# Nanobody mutations against an HTH crp-type domain-containing protein

The target was an HTH crp-type domain-containing protein from Alphaproteobacteria, possibly a single domain of it.

Target sequence: MLTATPFSYEVQCSRCPLRTCEVFQPATDDELASISTLKAGELRTGPASTVLQEGIPSDQLFTLLEGWAFRYKSLDDGRRQITSFALPGDFLGIQGSMQGEMDHSVETLTPAVLCSFPRKRVWELFQKAPSLAFDITWLSARHESMLNEHLLSLGRRNAVECAAYYLLHLYLRADDVGLVTEGKVRFPFTQDHLADALGLSLVHTNKTLKRLSERGLVQWEHGWCFIPDVAALADIAKFDLEQPRTRPLL

Starting nanobody, numbered sequentially: QVQLQESGGGLVQAGGSLRLSCAASGHTFSTYQMGWFRQAPGKEREFVGAIHLNGDIMSYADSVKDRFTISRDNAKNTVYLEMNNLKPEDTAVYYCAASRSPEVITYFEENYDYWGQGTQVTVSS

This is the structural model for those sequences.
Amino acid sequence: MLTATPFSYEVQCSRCPLRTCEVFQPATDDELASISTLKAGELRTGPASTVLQEGIPSDQLFTLLEGWAFRYKSLDDGRRQITSFALPGDFLGIQGSMQGEMDHSVETLTPAVLCSFPRKRVWELFQKAPSLAFDITWLSARHESMLNEHLLSLGRRNAVECAAYYLLHLYLRADDVGLVTEGKVRFPFTQDHLADALGLSLVHTNKTLKRLSERGLVQWEHGWCFIPDVAALADIAKFDLEQPRTRPLL
Amino acid sequence: QVQLQESGGGLVQAGGSLRLSCAASGHTFSTYQMGWFRQAPGKEREFVGAIHLNGDIMSYADSVKDRFTISRDNAKNTVYLEMNNLKPEDTAVYYCAASRSPEVITYFEENYDYWGQGTQVTVSS
């Protein structure tokens, strides 16, 4: 009944630095072995590289290990909406791998490293490691929840509230994965990227950021962001600081 | 149609380095994703690494990551595999391959349309 376990399989994913971050749920040795079996390789990219492209077939999922990326959609006239930023630990390509064609693009902001998981190996996971299959589903639900909060901001928050919300959101996500040092984080995106995420003009975004800075709520200069009082910024943003933050890592 | 020829194989001591080259003949080299595969005696051919047609996205199997580097020179129609810190387990015939896959990187032999004849790499203890 039982077949011999492959002697030579590797547990490379046990050495992933992200697994030391407390926000990532511990994986069992069996789960790590399964993940390592599904992994086809590590993608290494430069900045401004398109990893997934709207309208193109995709049979791959990725975990972002290092660097930043963003998801976006464009209208025919080139207007762009950034729907989310991706940080280390985020899982990319679920939608395209399930539906066969990407409905959005993913582009790197920095040089990046990603784990690649071909779709046809992922179907083996659903049979052999149901807890990991649940984790993939959980990550998809997490992304949907983040999109719902983003939609709430675009529709009901004013410009100051939107900027406060989004900057705090990214700051806390960066903190989760160890990117905040001495209260500061290096945001690799430009104010133009932020404007496209907030659904505001660049000029309006710049004025809004200046208002936050003048009130001492956010200091974002030369790419470095410092939030002196997280609770005060959360109040402005109508941001719920009490959300659980733990999640799986594939 | 693309024809591929590997070169640069040979015998090397463990811990040493080799650089493989794969020269392509034919039109439109810059439109192909290029990959390297290897086959050790008595084993199935396995993915080593690949490079996107732009040259700015690469992927590596875990067994070779941090030791092997893929690059390409579209002006010379050549893809390279720089192999460092070689181990006896790296002993294999190394094959270069070209793919029209729309994925930025593909990992499977069936997605590669053109193959070289291979070059032997032997790593001695």
């Amino acid at each position: 009944m039982l077949t011999a376990t492959p002697f030579s399989y590797e547990v490379q994913c046990s050495r992933c630095p992200l697994r030391t971050c407390e926000v990532f749920q511990p994986a069992t040795d069996d789960e790590l072995a399964s993940i390592s079996t599904l992994k086809a390789g590590e993608l290494r990219t430069g900045p401004a590289s398109t990893v997934l492209q709207e309208g193109i077939p995709s049979d791959q999922l990725f975990t972002l290990l290092e660097g930043w990326a963003f998801r976006y959609k464009s209208l025919d006239d080139g207007r762009r909406q950034i729907t989310s930023f991706a940080l280390p630990g985020d899982f990319l390509g679920i939608q395209g791998s399930m539906q066969g064609e990407m409905d959005h693009s993913v582009e790197t902001l920095t040089p990046a490293v990603l784990c690649s998981f071909p779709r046809k190996r992922v179907w083996e996971l659903f049979q052999k490691a149901p807890s990991l299959a649940f984790d993939i589903t959980w990550l998809s639900a997490r992304h949907e929840s983040m999109l719902n909060e983003h939609l709430l901001s675009l529709g009901r928050r004013n410009a100051v509230e939107c900027a406060a919300y989004y900057l705090l959101h990214l700051y806390l996500r960066a903190d989760d994965v160890g990117l905040v040092t001495e209260g500061k984080v290096r945001f690799p995106f430009t104010q133009d990227h932020l404007a496209d995420a907030l659904g505001l003009s660049l000029v309006h975004t710049n004025k809004t950021l200046k208002r936050l800075s003048e009130r001492g709520l956010v200091q974002w200069e030369h790419g470095w962001c410092f939030i002196p009082d997280v609770a005060a910024l959360a109040d402005i943003a109508k941001f719920d600081l009490e959300q659980p933050r733990t999640r799986p890592l594939l | 149609q693309v024809q591929l020829q590997e070169s640069g194989g040979g015998l090397v001591q463990a811990g040493g380095s080799l650089r493989l080259s794969c020269a392509a003949s034919g039109h439109t080299f810059s439109t192909y994703q290029m990959g390297w595969f290897r086959q050790a005696p008595g084993k199935e051919r396995e993915f080593v690494g690949a490079i996107h047609l732009n040259g700015d996205i690469m992927s590596y199997a875990d067994s070779v990551k941090d030791r092997f580097t893929i690059s390409r020179d579209n002006a010379k129609n050549t893809v390279y595999l720089e192999m460092n810190n070689l181990k006896p387990e790296d002993t294999a015939v190394y094959y270069c391959a070209a793919s029209r896959s729309p994925e930025v990187i593909t990992y499977f032999e069936e997605n590669y349309d053109y193959w070289g004849q291979g070059t032997q790499v032997t790593v001695s203890s």

None of these nanobodies was made or assayed; all structures and outcomes were computed.

## 1. Positions 54 and 104

The mutant with arginine in place of Asn54 (CDR2) and threonine in place of Val104 (CDR3) was predicted to bind better than the starting nanobody. Val104 had rested against target Val51, whereas the similarly sized but polar threonine hydrogen-bonded to that residue's backbone. Asn54 had lacked a steady contact, and Arg54 only grazed target Thr50. The new bond seemed the likelier cause, though neither mutation was tried alone. This mutant became the parent, the design on which further mutations were made.

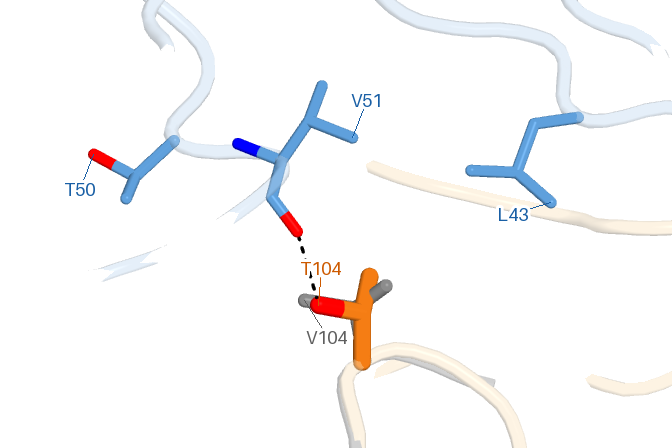
Threonine (orange) in place of Val104 (gray), with target Leu43, Thr50 and Val51 (blue). Here and below, any dashes link polar atoms that lie close in one sampled model; the text follows the consensus of the predictions, so the two can differ.

## 2. Positions 57 and 103

With valine in place of Ile57 (CDR2) and leucine in place of Glu103 (CDR3), predicted binding worsened sharply. No reliable complex emerged, so the parent stayed. Ile57 had lain against target Leu43, Thr45, Ser49 and Val51, a patch that valine might underfill. Glu103 had hydrogen-bonded to the backbone of target Asp59 despite their like charges, which leucine's side chain could not do.

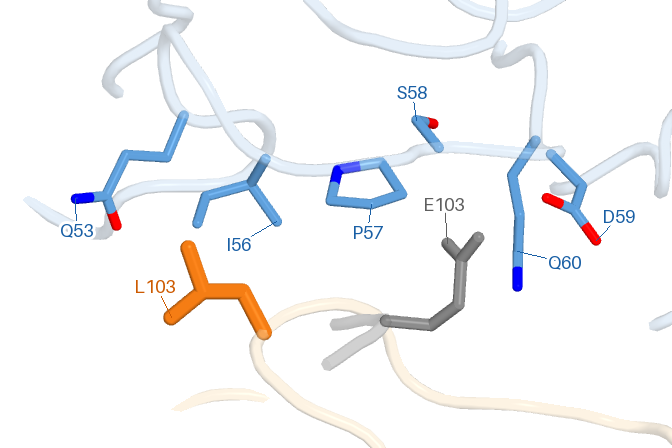
Leucine in place of Glu103, overlaid on the parent's pose, with target Ser58, Asp59 and Gln60.

## 3. Positions 59, 107 and 110

Phenylalanine in place of Ser59 (CDR2), with tryptophan in place of Tyr107 and tyrosine in place of Glu110 (both CDR3), severely impaired modelled binding. In the parent, which was kept, Ser59 hydrogen-bonded to the backbone of target Glu42, Tyr107 hydrogen-bonded to target Ser116, and Glu110 formed a salt bridge with target Lys120. Added bulk and the lost charge may explain why the mutant could not be placed with confidence.

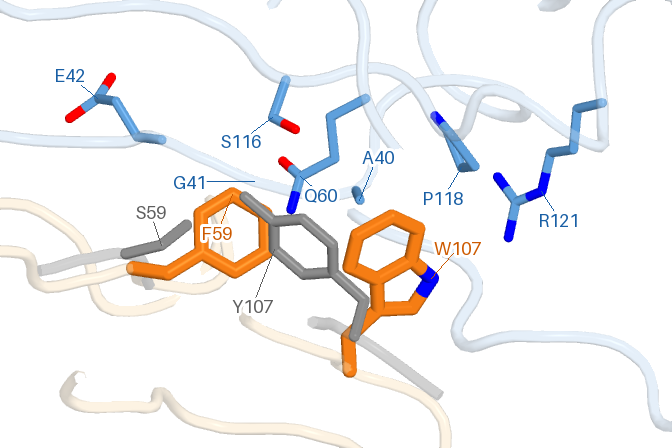
Tryptophan in place of Tyr107 and phenylalanine in place of Ser59, with target Glu42, Gln60 and Ser116.

## 4. Positions 56, 103 and 107

The mutant with asparagine in place of Asp56 (CDR2), leucine in place of Glu103 and tryptophan in place of Tyr107 was expected to bind far worse. Its placement was uncertain, and it was dropped. Asp56 had only brushed the target around Gly46. The larger costs were perhaps losing Glu103's hydrogen bond and fitting a wider ring against target Ala40, Gln60 and Ser116.

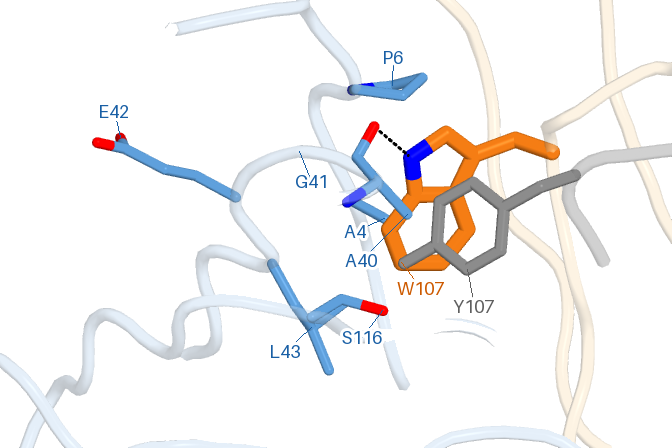
Tryptophan in place of Tyr107, with target Ala40, Leu43 and Ser116.

## 5. Positions 102 and 108

With lysine in place of Pro102 and leucine in place of Phe108, both in CDR3, computed binding worsened greatly. No dependable binding mode appeared, and the parent remained. Pro102 had scarcely reached target Ile56 but may have stiffened the loop. Phe108 had leaned on target Pro118 and Lys120, whose hydrocarbon portions plausibly suited a flat ring better than leucine.

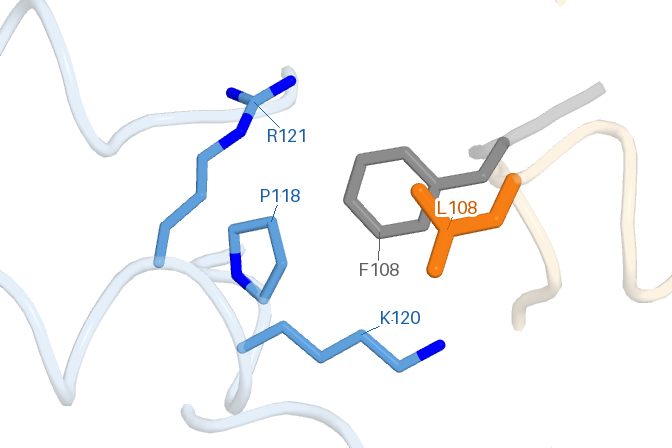
Leucine in place of Phe108, with target Pro118, Lys120 and Arg121.

## 6. Positions 57 and 106

Serine in place of Ile57 and glycine in place of Thr106 (CDR3) badly impaired predicted binding, and neither was kept. The model settled on no clear complex. Small, polar serine probably could not cover target Leu43 and Val51 as isoleucine had. Thr106 had only skimmed target Gln60, but glycine may have loosened CDR3.

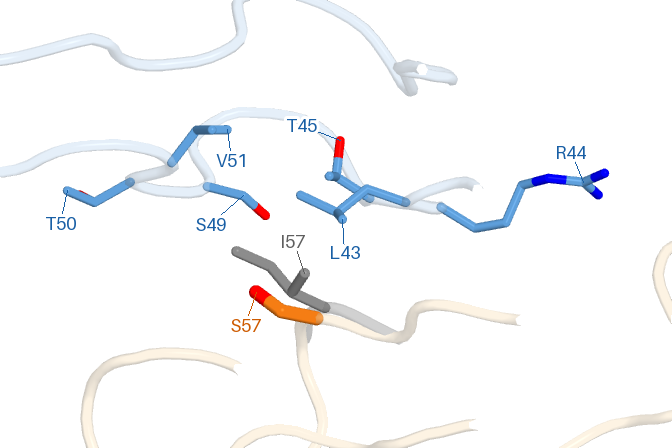
Serine in place of Ile57, overlaid on the parent's pose, with target Leu43, Thr45 and Val51.

## 7. Positions 58 and 108

The mutant with asparagine in place of Met58 (CDR2) and tryptophan in place of Phe108 was predicted to bind much worse. It lacked a trustworthy pose and was set aside. Met58 had paired with target Arg44 through a backbone hydrogen bond, which asparagine could in principle retain. Tryptophan may have been too large for the site on target Pro118 and Lys120, although the effects were not separated.

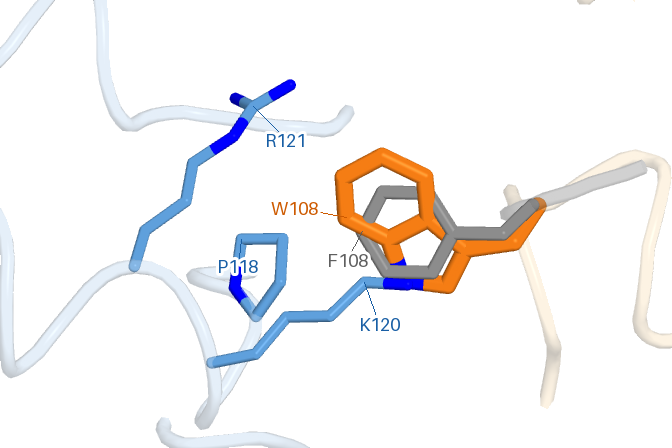
Tryptophan in place of Phe108, with target Pro118, Lys120 and Arg121.

## 8. Positions 54, 59 and 103

With phenylalanine in place of Arg54, proline in place of Ser59 and leucine in place of Glu103, modelled binding worsened steeply. The complex was unresolved, and the parent stood. Arg54 had little contact to lose, but proline could have distorted the strand running beside target Glu42 and Leu43. Leucine again removed the polar partner of target Asp59's backbone.

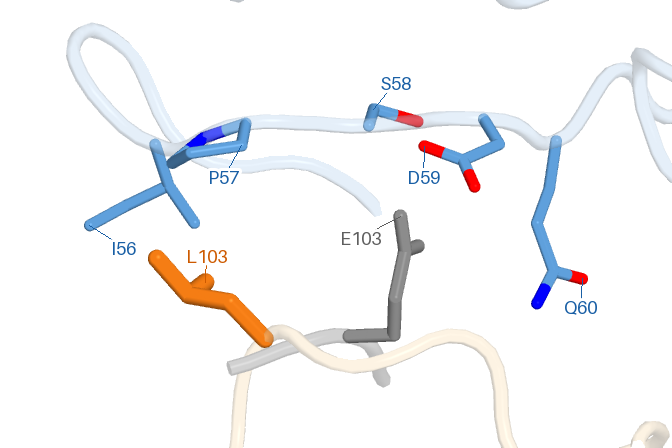
Leucine in place of Glu103, overlaid on the parent's pose, with target Pro57, Ser58 and Asp59.

## 9. Positions 59 and 108

Valine in place of Ser59 and isoleucine in place of Phe108 strongly impaired computed binding. Without a credible complex, neither was carried forward. Valine offered no hydroxyl to the backbone of target Glu42, and isoleucine no aromatic face to target Pro118 and Lys120. Either loss could have mattered.

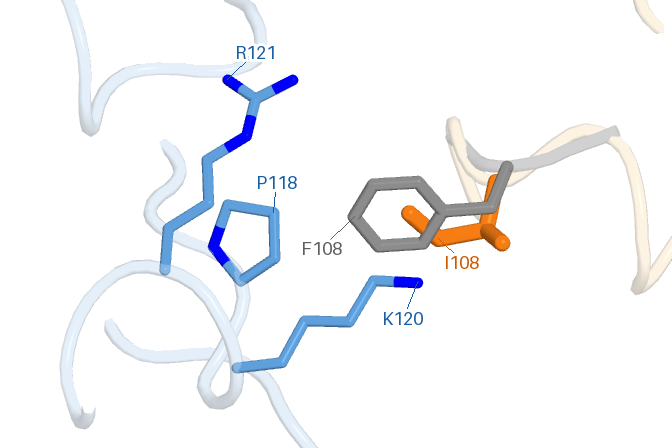
Isoleucine in place of Phe108, overlaid on the parent's pose, with target Pro118 and Lys120.

## 10. Positions 59 and 108

The mutant with aspartate in place of Ser59 and leucine in place of Phe108 was expected to bind far worse. It found no convincing position and was discarded. Aspartate would have brought a negative charge near target Glu42, but Leu108 had also appeared in mutant 5, so the missing ring might have sufficed.

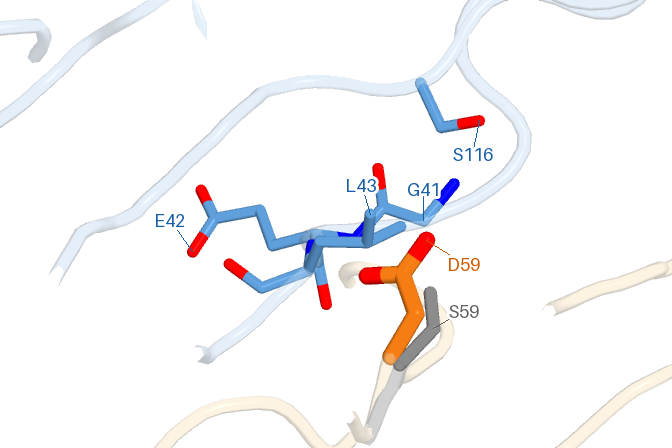
Aspartate in place of Ser59, overlaid on the parent's pose, with target Gly41, Glu42 and Leu43.

## 11. Positions 59, 103 and 104

With proline in place of Ser59, glutamine in place of Glu103 and serine in place of Thr104, predicted binding worsened drastically. The pose was unreliable, leaving the parent unchanged. Glutamine and serine could in principle have kept the bonds to the backbones of target Asp59 and Val51, so proline in the CDR2 strand was the likeliest, though unproven, cause.

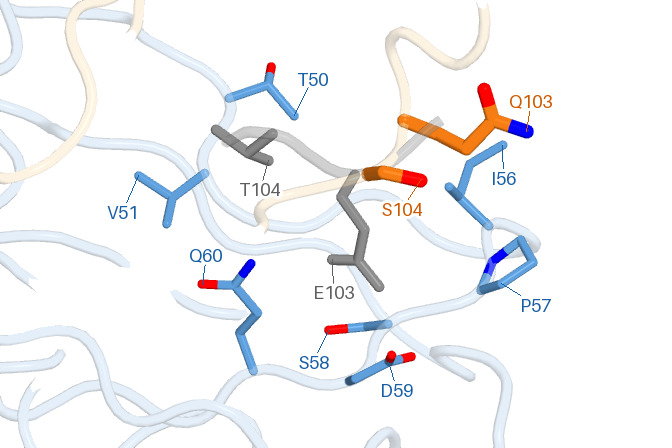
Glutamine in place of Glu103 and serine in place of Thr104, overlaid on the parent's pose, with target Val51 and Asp59.

## 12. Positions 107 and 109

Isoleucine in place of Tyr107 and proline in place of Glu109, both in CDR3, improved modelled binding. Isoleucine kept tyrosine's contact with target Gln60 but gave up target Ala40 and Ser116. Position 109 made no steady contact before or after.

Elsewhere, Glu103 met target Pro57, Thr104 hydrogen-bonded to the backbone of target Thr50, and Ile105 settled against target Leu43 as Ser59 eased off it. The smaller side chain and rigid proline may have reseated the loop. This mutant became the parent.

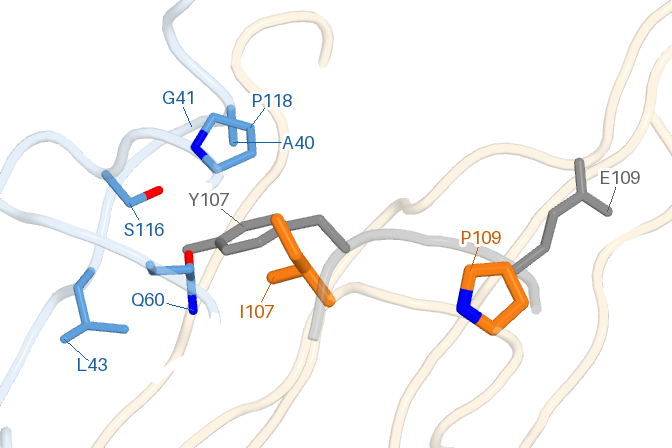
Isoleucine in place of Tyr107 and proline in place of Glu109, with target Ala40, Gln60 and Ser116.

## 13. Positions 56 and 108

The mutant with glycine in place of Asp56 and tyrosine in place of Phe108 was predicted to bind much worse. It gave no well-defined complex and was dropped. In this parent, Asp56 hydrogen-bonded to target Ser49 and, backbone to backbone, to target Gly46; flexible glycine may have weakened that arrangement. Tyrosine added a hydroxyl that perhaps fitted poorly among target Asp59, Pro118 and Lys120.

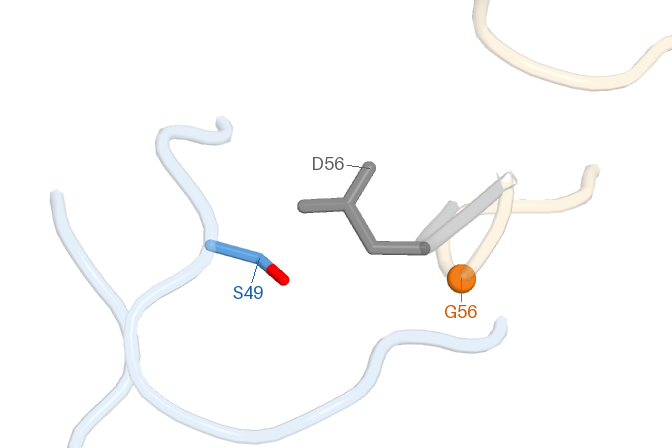
Glycine in place of Asp56, overlaid on the parent's pose, with target Ser49.

## 14. Positions 33, 57 and 106

With threonine in place of Gln33 (CDR1), leucine in place of Ile57 and valine in place of Thr106, computed binding worsened severely. The mutant could not be reliably positioned, so the parent stayed. Thr106 had by now gained a hydrogen bond to target Asp59, which valine's side chain could not supply. Leucine altered the shape facing target Leu43, Thr45 and Ser49, while Gln33 had no steady contact to explain any effect.

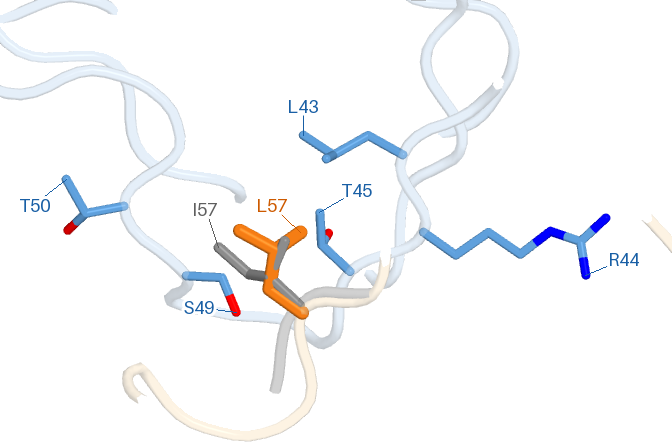
Leucine in place of Ile57, overlaid on the parent's pose, with target Leu43, Thr45 and Ser49.

## 15. Positions 57, 59 and 102

Leucine in place of Ile57, methionine in place of Ser59 and valine in place of Pro102 improved predicted binding, and all were kept. Where Ser59 had made only glancing contact, methionine lay across target Gly41, Glu42, Leu43 and Ser116. Its flexible, unbranched chain may have fitted where the shorter or stiffer replacements had not, though its contribution was not isolated.

Leu57 held target Leu43 and Thr45 but released target Ser49, which Asp56 now pressed against. Its acceptance here suggested that leucine alone did not explain mutant 14. Val102 lost proline's contact with target Ile56, and Glu103 moved onto that residue, leaving target Pro57 and the like-charged target Asp59.

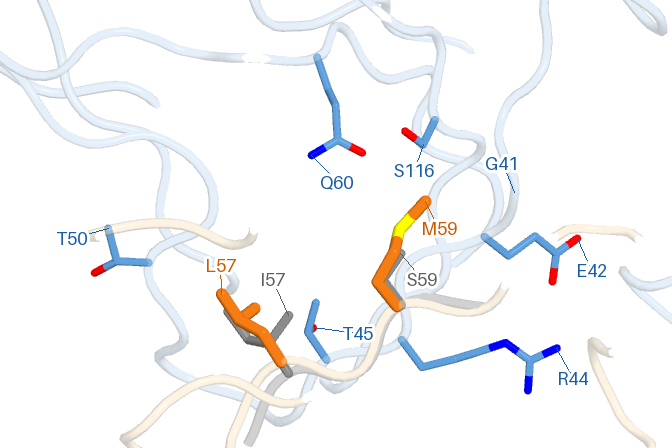
Leucine in place of Ile57 and methionine in place of Ser59, with target Gly41, Glu42, Thr45 and Ser116.

## The resulting design and the target's preferences

Mutant 15 was the best overall, predicted to bind far better than the start. It carried Arg54, Leu57, Met59, Val102, Thr104, Ile107 and Pro109.

Final sequence: QVQLQESGGGLVQAGGSLRLSCAASGHTFSTYQMGWFRQAPGKEREFVGAIHLRGDLMMYADSVKDRFTISRDNAKNTVYLEMNNLKPEDTAVYYCAASRSVETITIFPENYDYWGQGTQVTVSS

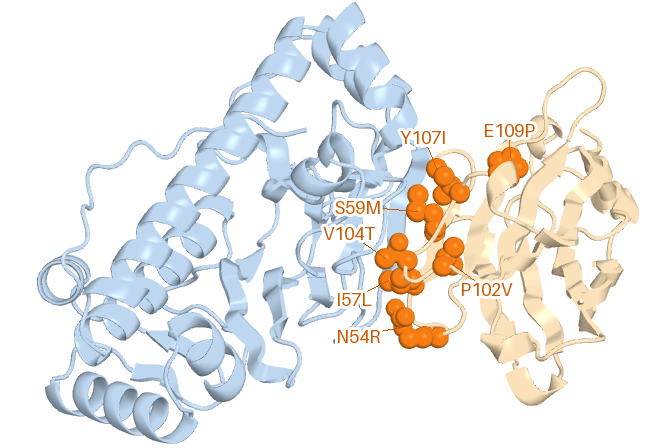
The final complex, with the target pale blue, the nanobody pale orange and the mutated side chains as orange spheres.

The predictions favored a nanobody strand whose backbone at Asp56, Met58 and Tyr60 paired with target Gly46, Arg44 and Glu42. Along it, they favored leucine or isoleucine at 57 and a long, flexible, nonpolar side chain at 59. Salt bridges joined framework Asp62, Lys65 and Asp66, which were never mutated, to target Lys39, Glu42 and Arg44.

In CDR3, the favored design placed hydrophobic Ile105 on target Leu43, polar Thr106 and Asn111 at target Asp59, Phe108 against target Pro118 and Lys120, and acidic Glu110 beside that lysine. Position 107 did not need a ring.

The predictions disfavored mutants that replaced Phe108, Asp56 or Glu103, shrank position 57, removed Thr106's hydroxyl, put tryptophan at 107, or put proline, valine, aspartate or phenylalanine at 59. Because every mutant combined mutations, these preferences remained inferences.